Target, large ribosomal subunit protein uL23 from Acidithiobacillus ferrooxidans: MNAERKYLVLLAPVISEKSTMVQQQANQFVFKVARDATKREIRSAVEKLFEVQVLSVQTCNYLGKEKRVGRHVGRRSSWKKAYVRLAEGSSIDYGVA

Starting antibody Fv: VH: EVQLQQSGPGLVKPSQTLSLTCAISGDSISSTENRWNWIRQSPSRGLEWLGRTFYIKQWFNDYAVSVKSRITINPDTSKNQFSLQLNSVTPEDTAVYYCARAQLPEDSDSSRRQFQVWGQGTMVTVSS VL: QAVVTQPASVSGSPGQSITISCTGTSSDVRGFNYVSWYQQHPGKAPKLIIYEATKRPSGISYRFSGSKSGNTASLTISGLQAEDEANYYCSSGRGGGSFGGGTKVTVL

Predicted structure:
Amino acid sequence: MNAERKYLVLLAPVISEKSTMVQQQANQFVFKVARDATKREIRSAVEKLFEVQVLSVQTCNYLGKEKRVGRHVGRRSSWKKAYVRLAEGSSIDYGVA
Amino acid sequence: EVQLQQSGPGLVKPSQTLSLTCAISGDSISSTENRWNWIRQSPSRGLEWLGRTFYIKQWFNDYAVSVKSRITINPDTSKNQFSLQLNSVTPEDTAVYYCARAQLPEDSDSSRRQFQVWGQGTMVTVSS
Amino acid sequence: QAVVTQPASVSGSPGQSITISCTGTSSDVRGFNYVSWYQQHPGKAPKLIIYEATKRPSGISYRFSGSKSGNTASLTISGLQAEDEANYYCSSGRGGGSFGGGTKVTVL
């Protein structure tokens, strides 16, 4: 995977009560990722950018929510969520700048 | 040429907060390949990595387990600096503190910490 | 949390070669592909001399070479000189960063 691709695969962390719980209980971190991202690409991007060892990657596709524009009904873009489990002793923490 | 210049008090009382600043010249704190670290050195524990901050579309931190409950590392993009705050210090926190830059290698196949540029060091004594 | 160990001291005469070992106790040897070595003279910050177990940064003498086998990394200083007298630290590239205890090199 080239250097540019690894910055395009990981879109944003998913921060919620549920994702915080998963982080504490299973050392799993949740990311919004590119729709075309493979598990191999996600693993590689996380390992290289955060300098951690990834044990497993699981993905879940989400259907975009319906939206209404005037008299038309459309749908927001689908997105992919990745659950990334890290080896013991590795962690990712979201900073505040 | 990248240089790191440290500042902050060298004496801190027990139970108070240790605060240090590392100013960066010759590079941007927001550069996505850079990792901004704090490392300390004491006779009893040798070199000890404390944590880092870095920017990938947003700021992230990574803290050593031994200090995670007490440490904060903050970037300051307007001053091109980053800070260390260590709360509730004890004499065991007496050490020389270094800031250091680690840069992601061009080789895409590695996950590592290599500290290419170091600050000059700040001796911090925790004493009454 | 990976632990790495180094000998406390190594000595040699000018012109000799010396070797410093850095041994991990972790069952996962992947981290040892990325061992770094640092030289530190008294009163100064550490200086990176080897990265990725075998590579030298620009400006580092060819007299410094690194190698690895299994969970052991080695730093060799050939043609030992007075200015090589310093402390040398290895660092594993895993977890929260693990430094060896350091090795004092004495030039006799």

The site combines helical residues (Tyr7, Lys48, Leu49, Phe50), Pro13 on a strand, and loops bearing Glu51 and Ile92 to Ala97. CDR-H2 makes most of the starting contacts. Binder residues are marked HC or LC for heavy or light chain, unmarked residues are the target's, and numbering is sequential along each chain. All structures and binding changes here are computed, with nothing measured at the bench. The reference is the best design so far.

## Step 1: All three heavy-chain loops

The variant with HC p.Thr32Ser, p.Lys57Arg, p.Phe60Leu and p.Ser110Gly is built from the starting design and is predicted to be much the weaker binder. HC Phe60 originally rests against Phe50, Ile92 and Tyr94. Leucine may fill that hydrophobic patch poorly, but with four mutations and no reliable pose, the cause is uncertain.

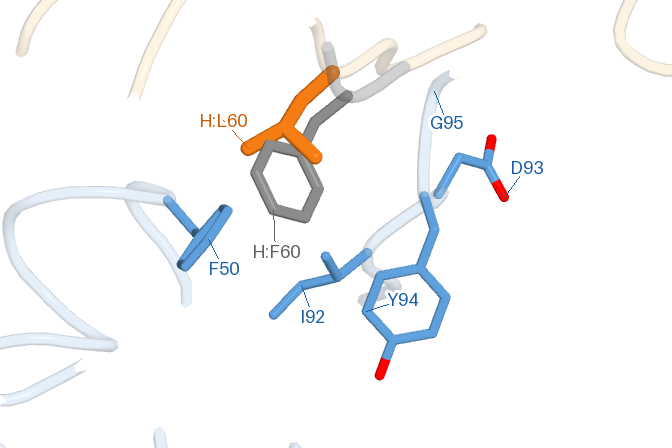
HC p.Phe60Leu near Phe50, Ile92 and Tyr94, with the old side chain gray, the new orange and the target blue. In every panel, a dashed line is a polar contact in that particular model; the description keeps to bonds found in a majority of the models.

## Step 2: HC 56, 61 and 108

The predicted affinity conferred by HC p.Ile56Leu, p.Asn61Gln and p.Ser108Arg trails that of the reference. HC Gln61 keeps the backbone hydrogen bond with Asp93 but loses the packing against it. Meanwhile HC Leu56 adds Phe50, HC Arg108 reaches Ala3, and HC Lys68 gains a salt bridge to Asp93, so the contacts do not readily explain the loss.

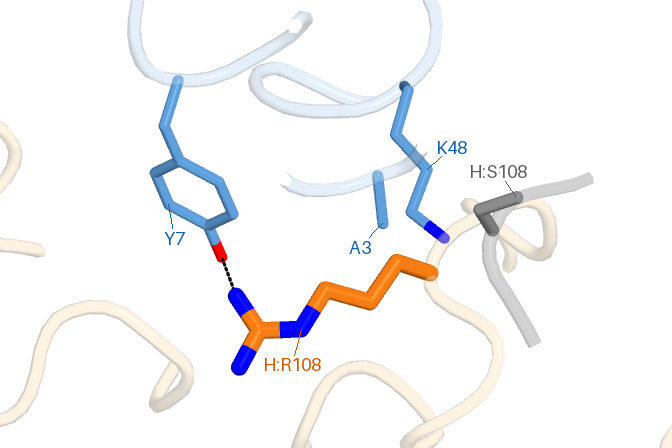
HC p.Ser108Arg near Ala3, Tyr7 and Lys48, with the old binder overlaid on the new pose.

## Step 3: HC 54, 56, 60 and 111

For HC p.Phe54Tyr, p.Ile56Val, p.Phe60Leu and p.Ser111Tyr, modelled binding shows a large loss relative to the reference. The variant cannot be placed confidently. Three side chains that together cover Tyr7, Leu49, Phe50, Ile92 and Tyr94 change at once, plausibly disrupting the hydrophobic fit.

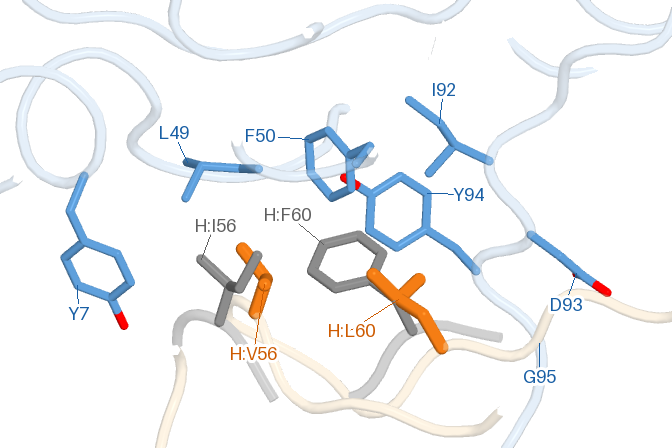
HC p.Phe60Leu and p.Ile56Val with Tyr7, Leu49, Phe50, Ile92 and Tyr94.

## Step 4: HC 58, 107 and 110

Together, HC p.Gln58Asp, p.Asp107Leu and p.Ser110Gly are predicted to enhance affinity over the reference. HC Leu107 meets Ala3, where aspartate had no stable contact, and a nonpolar side chain probably suits that methyl group better. HC Asp58 stays against Pro13, while HC Gly110 gives up a marginal contact with Lys48.

Elsewhere, HC Ile56 gains Phe50, HC Lys57 gains Leu11 and HC Phe60 gains Phe31, though HC Ser108 loses its hydrogen bond to Lys48. No mutation can be credited alone, and all three enter the reference.

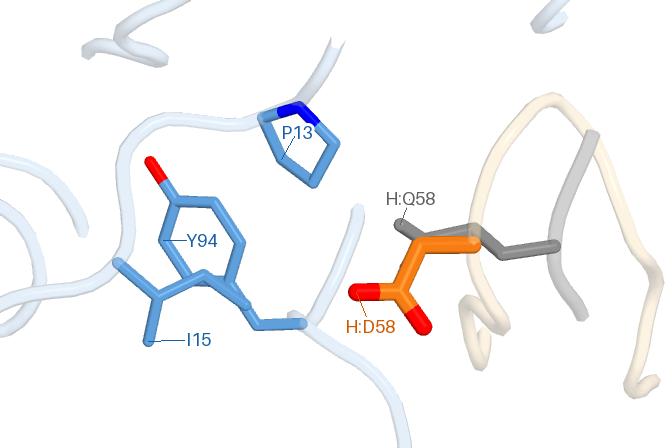
HC p.Gln58Asp beside Pro13, Ile15 and Tyr94.

## Step 5: HC 60 and LC 95

With HC p.Phe60Leu and LC p.Gly95Arg, predicted affinity falls sharply. In the reference, the HC Phe60 ring sits among Pro13, Phe31, Phe50, Ile92 and Tyr94, whereas LC Gly95 only grazes Glu51. Again a design with HC Leu60 has no dependable pose, suggesting that the ring matters, although the arginine may contribute.

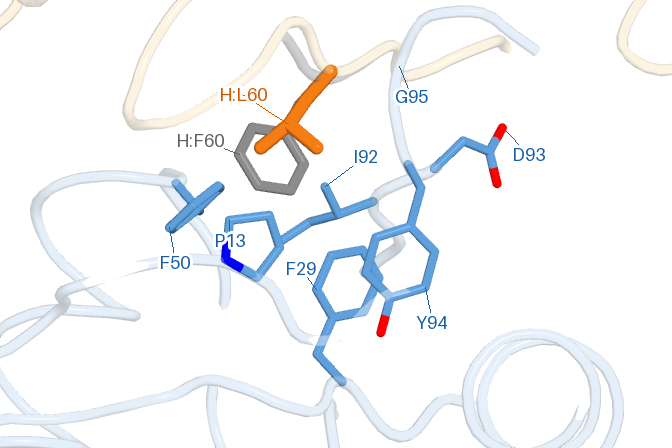
HC p.Phe60Leu, overlaid on the earlier pose, among Pro13, Phe50, Ile92 and Tyr94.

## Step 6: HC 57 and LC 95

Built from the reference, the variant with HC p.Lys57Arg and LC p.Gly95His is the weaker binder in the prediction. Like lysine, HC Arg57 touches Leu11 and hydrogen-bonds to the Leu10 backbone, and it also bonds to that of Tyr7. LC His95 loses the faint Glu51 contact. A salt bridge between HC Lys68 and Asp93 disappears, which may matter more than these local changes.

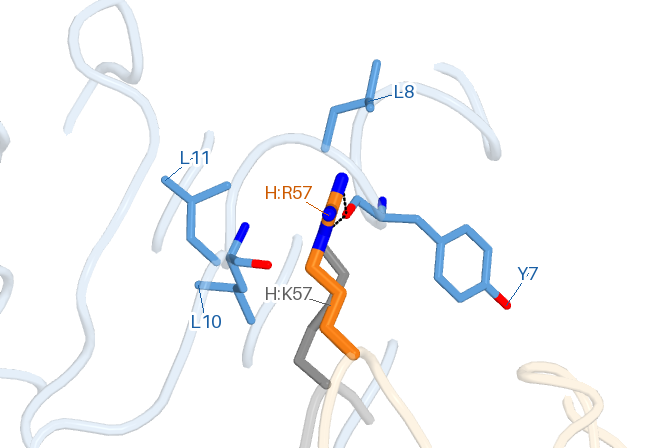
HC p.Lys57Arg beside Tyr7, Leu10 and Leu11.

## Step 7: HC 56, 57, 111 and LC 94

The computed affinity with HC p.Ile56Val, p.Lys57Phe and p.Ser111Asn plus LC p.Arg94Lys is below that of the reference. HC Phe57 lies along Leu10 to Pro13, Phe31 and Phe50, but its ring cannot donate lysine's hydrogen bond, and HC Phe60 loses Pro13. The shorter HC Val56 gives up Phe50 and hardly reaches Leu49. New packing, including HC Asn111 on Glu51, apparently fails to compensate.

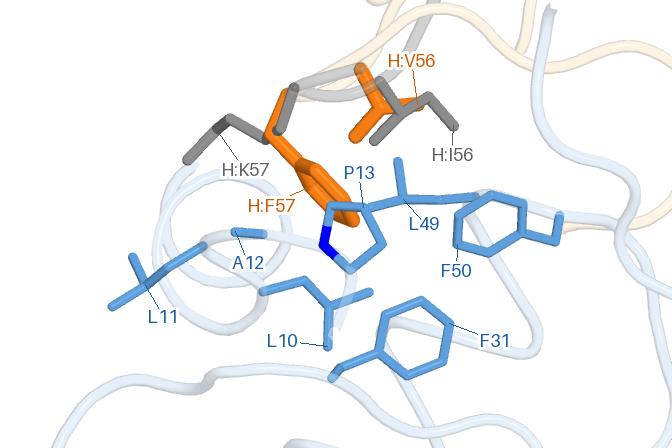
HC p.Lys57Phe and p.Ile56Val with Leu10 to Pro13, Phe31, Leu49 and Phe50.

## Step 8: HC 108 to 110 and LC 94

For HC p.Ser108Asn, p.Asp109Thr and p.Gly110Trp plus LC p.Arg94Lys, the result is a large loss in predicted binding. The original residues at most brush Lys6, Lys48, Val52 and Gln53, and the variant has no trustworthy pose, so contacts explain little. Replacing glycine with bulky tryptophan might distort CDR-H3.

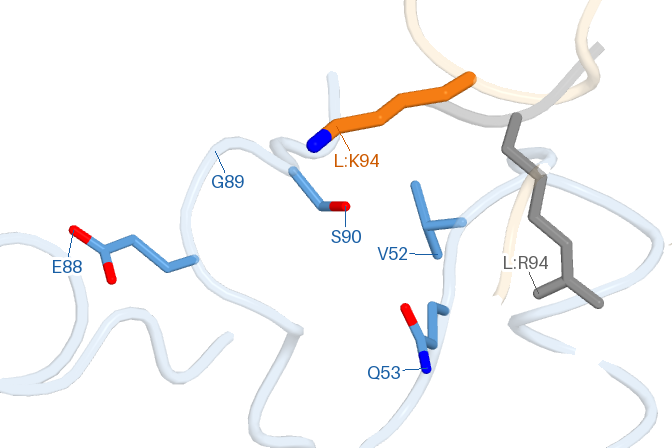
LC p.Arg94Lys near Val52, Gln53 and Glu88.

## Step 9: HC 54, 110 and LC 30, 96

HC p.Phe54Ile and p.Gly110Asn with LC p.Arg30Leu and p.Gly96Phe are predicted to reduce affinity greatly. Of the replaced residues, only HC Phe54 has firm contacts, with Phe50 and Ile92. Altered packing there or lost glycine flexibility could be responsible, but the modelled complex is too uncertain to tell.

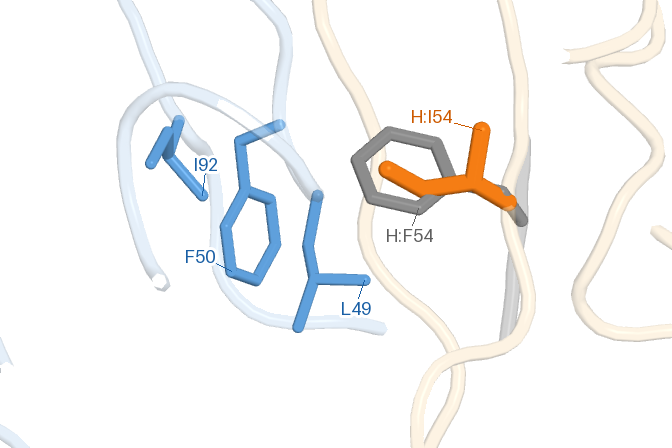
HC p.Phe54Ile beside Leu49, Phe50 and Ile92.

## Step 10: HC 54 and 111

With HC p.Phe54Leu and p.Ser111Arg, expected affinity drops steeply. The ring facing Phe50 and Ile92 is removed, and a small serine at the edge of Glu51 becomes a long cation. A salt bridge might look possible, but no reliable pose supports one.

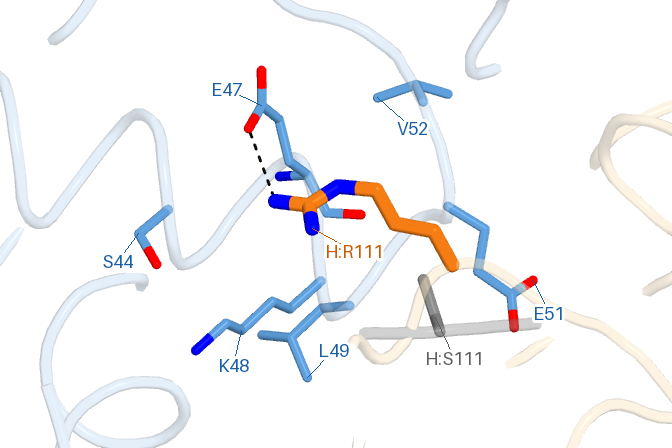
HC p.Ser111Arg near Glu47, Lys48 and Glu51.

## Step 11: HC 54 and 109

The HC p.Phe54Leu and p.Asp109Pro variant is modelled as a far weaker binder than the reference. Proline removes a negative charge close to Lys48 and restricts the backbone, and the new contacts cannot be assigned. HC Leu54 is shared with step 10, but neither step separates it from a CDR-H3 mutation.

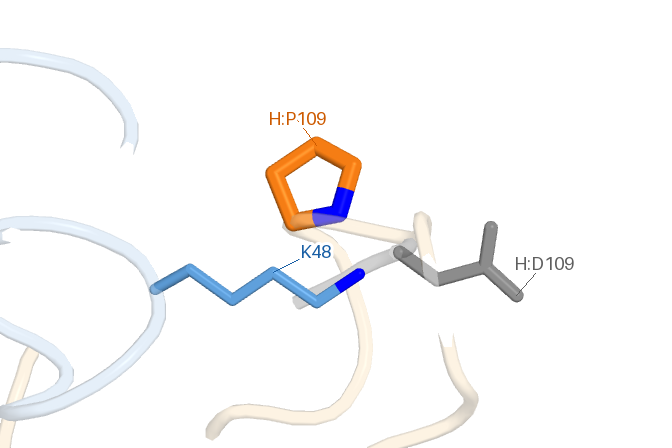
HC p.Asp109Pro near Lys48.

## Step 12: LC 96 and 97

The predicted affinity conferred by LC p.Gly96Arg and p.Gly97Val exceeds that of the reference. Neither glycine engaged the target consistently. LC Arg96 now hydrogen-bonds to Ser91 and the Gly89 backbone, likely because its long side chain carries donors out to that loop. LC Val97 makes no lasting contact but could shape CDR-L3, and HC Arg112 gains packing and a salt bridge with Glu51. Both mutations are carried forward.

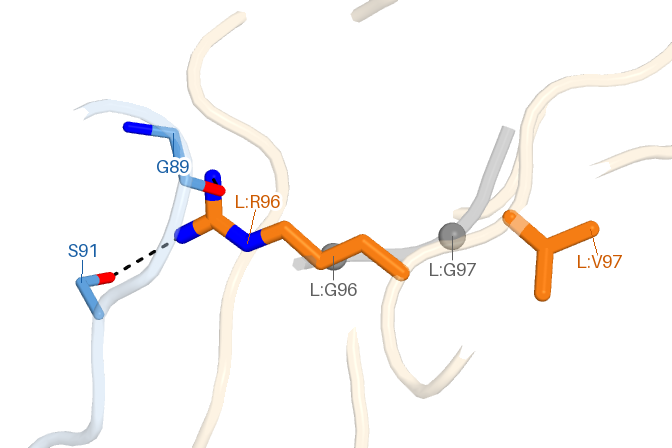
LC p.Gly96Arg and p.Gly97Val with Gly89 and Ser91.

## Step 13: HC 54, 57, 107 and LC 96

For HC p.Phe54Trp, p.Lys57Glu and p.Leu107Trp plus LC p.Arg96Tyr, computed binding shows a large loss against the reference. No credible pose emerges. Glutamate cannot replace lysine as a donor to the Tyr7 and Leu10 backbone, tyrosine is unlikely to reproduce arginine's bonds to Gly89 and Ser91, and the tryptophans may crowd the helices.

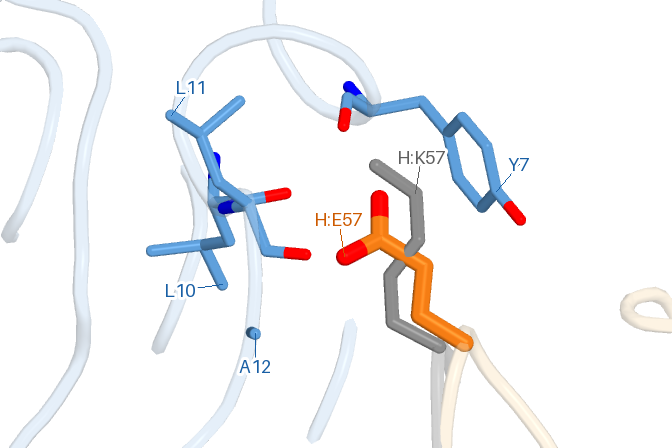
HC p.Lys57Glu, overlaid on the earlier pose, near Tyr7, Leu10 and Leu11.

## Step 14: HC 54, 57, 58 and 112

HC p.Phe54Met, p.Lys57Ser, p.Asp58Gln and p.Arg112His are predicted to reduce affinity relative to the reference. HC Ser57 seems too short for the backbone hydrogen bonds, and HC His112 trades the Glu51 salt bridge for a hydrogen bond. HC Met54 only skims Leu49 and Phe50, while HC Gln58 keeps Pro13. New hydrogen bonds from HC Thr32 to Tyr7 apparently do not offset the losses.

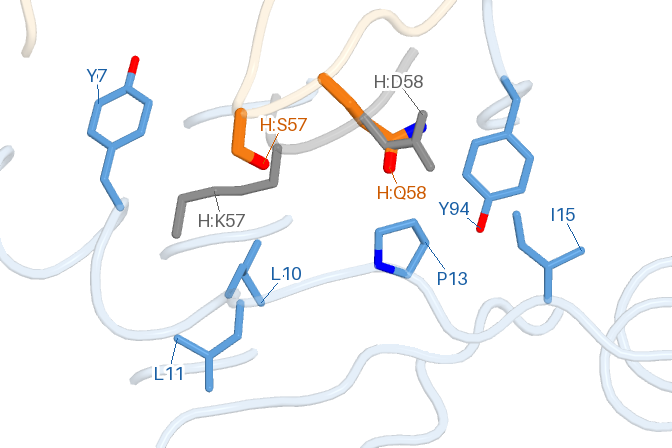
HC p.Lys57Ser and p.Asp58Gln with Tyr7, Leu10, Leu11 and Pro13.

## Step 15: HC 29 and 60

With HC p.Ile29Val and p.Phe60Tyr, modelled affinity falls. HC Tyr60 keeps all of phenylalanine's partners and HC 29 stays off the interface, while HC Arg112 loses its packing on Glu51. Placing a hydroxyl in a hydrophobic pocket may be costly, though an indirect effect of the valine remains possible.

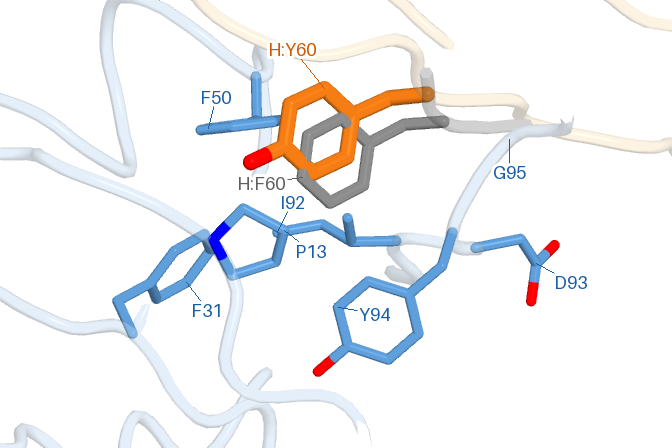
HC p.Phe60Tyr among Pro13, Phe31, Phe50, Ile92 and Tyr94.

## Step 16: HC 31, 54, 105 and 116

The variant with HC p.Ser31Asn, p.Phe54Leu, p.Pro105Arg and p.Gln116Asp is predicted to bind more strongly than the reference. HC Leu54 loses Ile92 and only brushes Leu49 and Phe50, and the other three make no stable contact. However, HC Leu104 gains Lys48, and HC Glu106 gains Ala3 and a salt bridge to Lys6. Removing the proline between them may let CDR-H3 settle against the helices. All four mutations are kept, so leucine at HC 54 is tolerated in this setting.

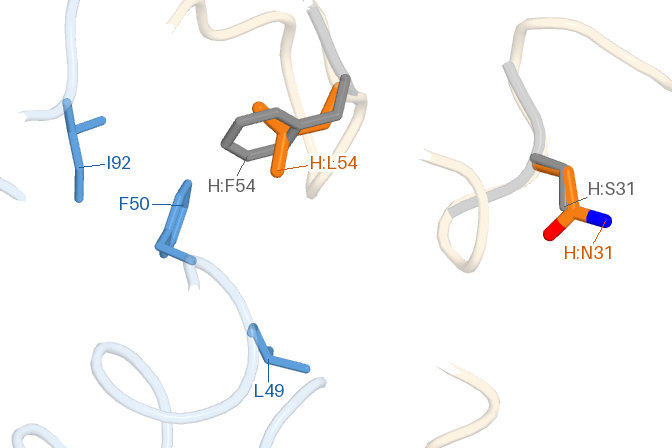
HC p.Phe54Leu and p.Ser31Asn with Leu49, Phe50 and Ile92.

## What the predictions favor

The best design combines steps 4, 12 and 16, and has a confidently modelled interface and far better predicted binding than the start: VH: EVQLQQSGPGLVKPSQTLSLTCAISGDSISNTENRWNWIRQSPSRGLEWLGRTLYIKDWFNDYAVSVKSRITINPDTSKNQFSLQLNSVTPEDTAVYYCARAQLRELSDGSRRQFDVWGQGTMVTVSS VL: QAVVTQPASVSGSPGQSITISCTGTSSDVRGFNYVSWYQQHPGKAPKLIIYEATKRPSGISYRFSGSKSGNTASLTISGLQAEDEANYYCSSGRGRVSFGGGTKVTVL

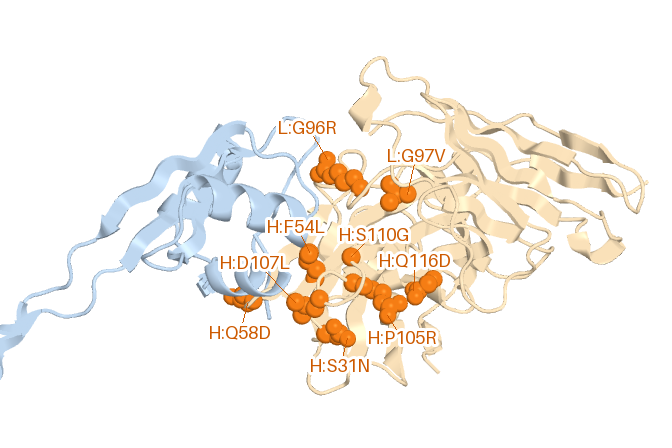
The whole complex, with the target pale blue, the binder pale orange and side chains changed from the start as orange spheres.

The predictions favor a hydrophobic center, with phenylalanine at HC 60 among Pro13, Phe31, Phe50, Ile92 and Tyr94, and isoleucine at HC 56 against Leu49 and Phe50. Beside it, HC Lys57 donates hydrogen bonds to the Tyr7 and Leu10 backbone, while HC Trp59 and HC Asn61 pair backbone to backbone with Gly95 and Asp93.

Around that center they favor matched charges: HC Arg35, HC Arg52 and HC Arg112 at Glu51, HC Lys68 at Asp93, and HC Glu106 at Lys6 and Lys48. The improved designs also place leucine at HC 107 against the N-terminal helix and a long donor, arginine, at LC 96.

They disfavor leucine or tyrosine at HC 60, replacing HC Ile56 or HC Lys57, and larger residues in place of HC Gly110, while HC 54 appears to depend on context. Every step changes several residues, so these preferences remain inferences.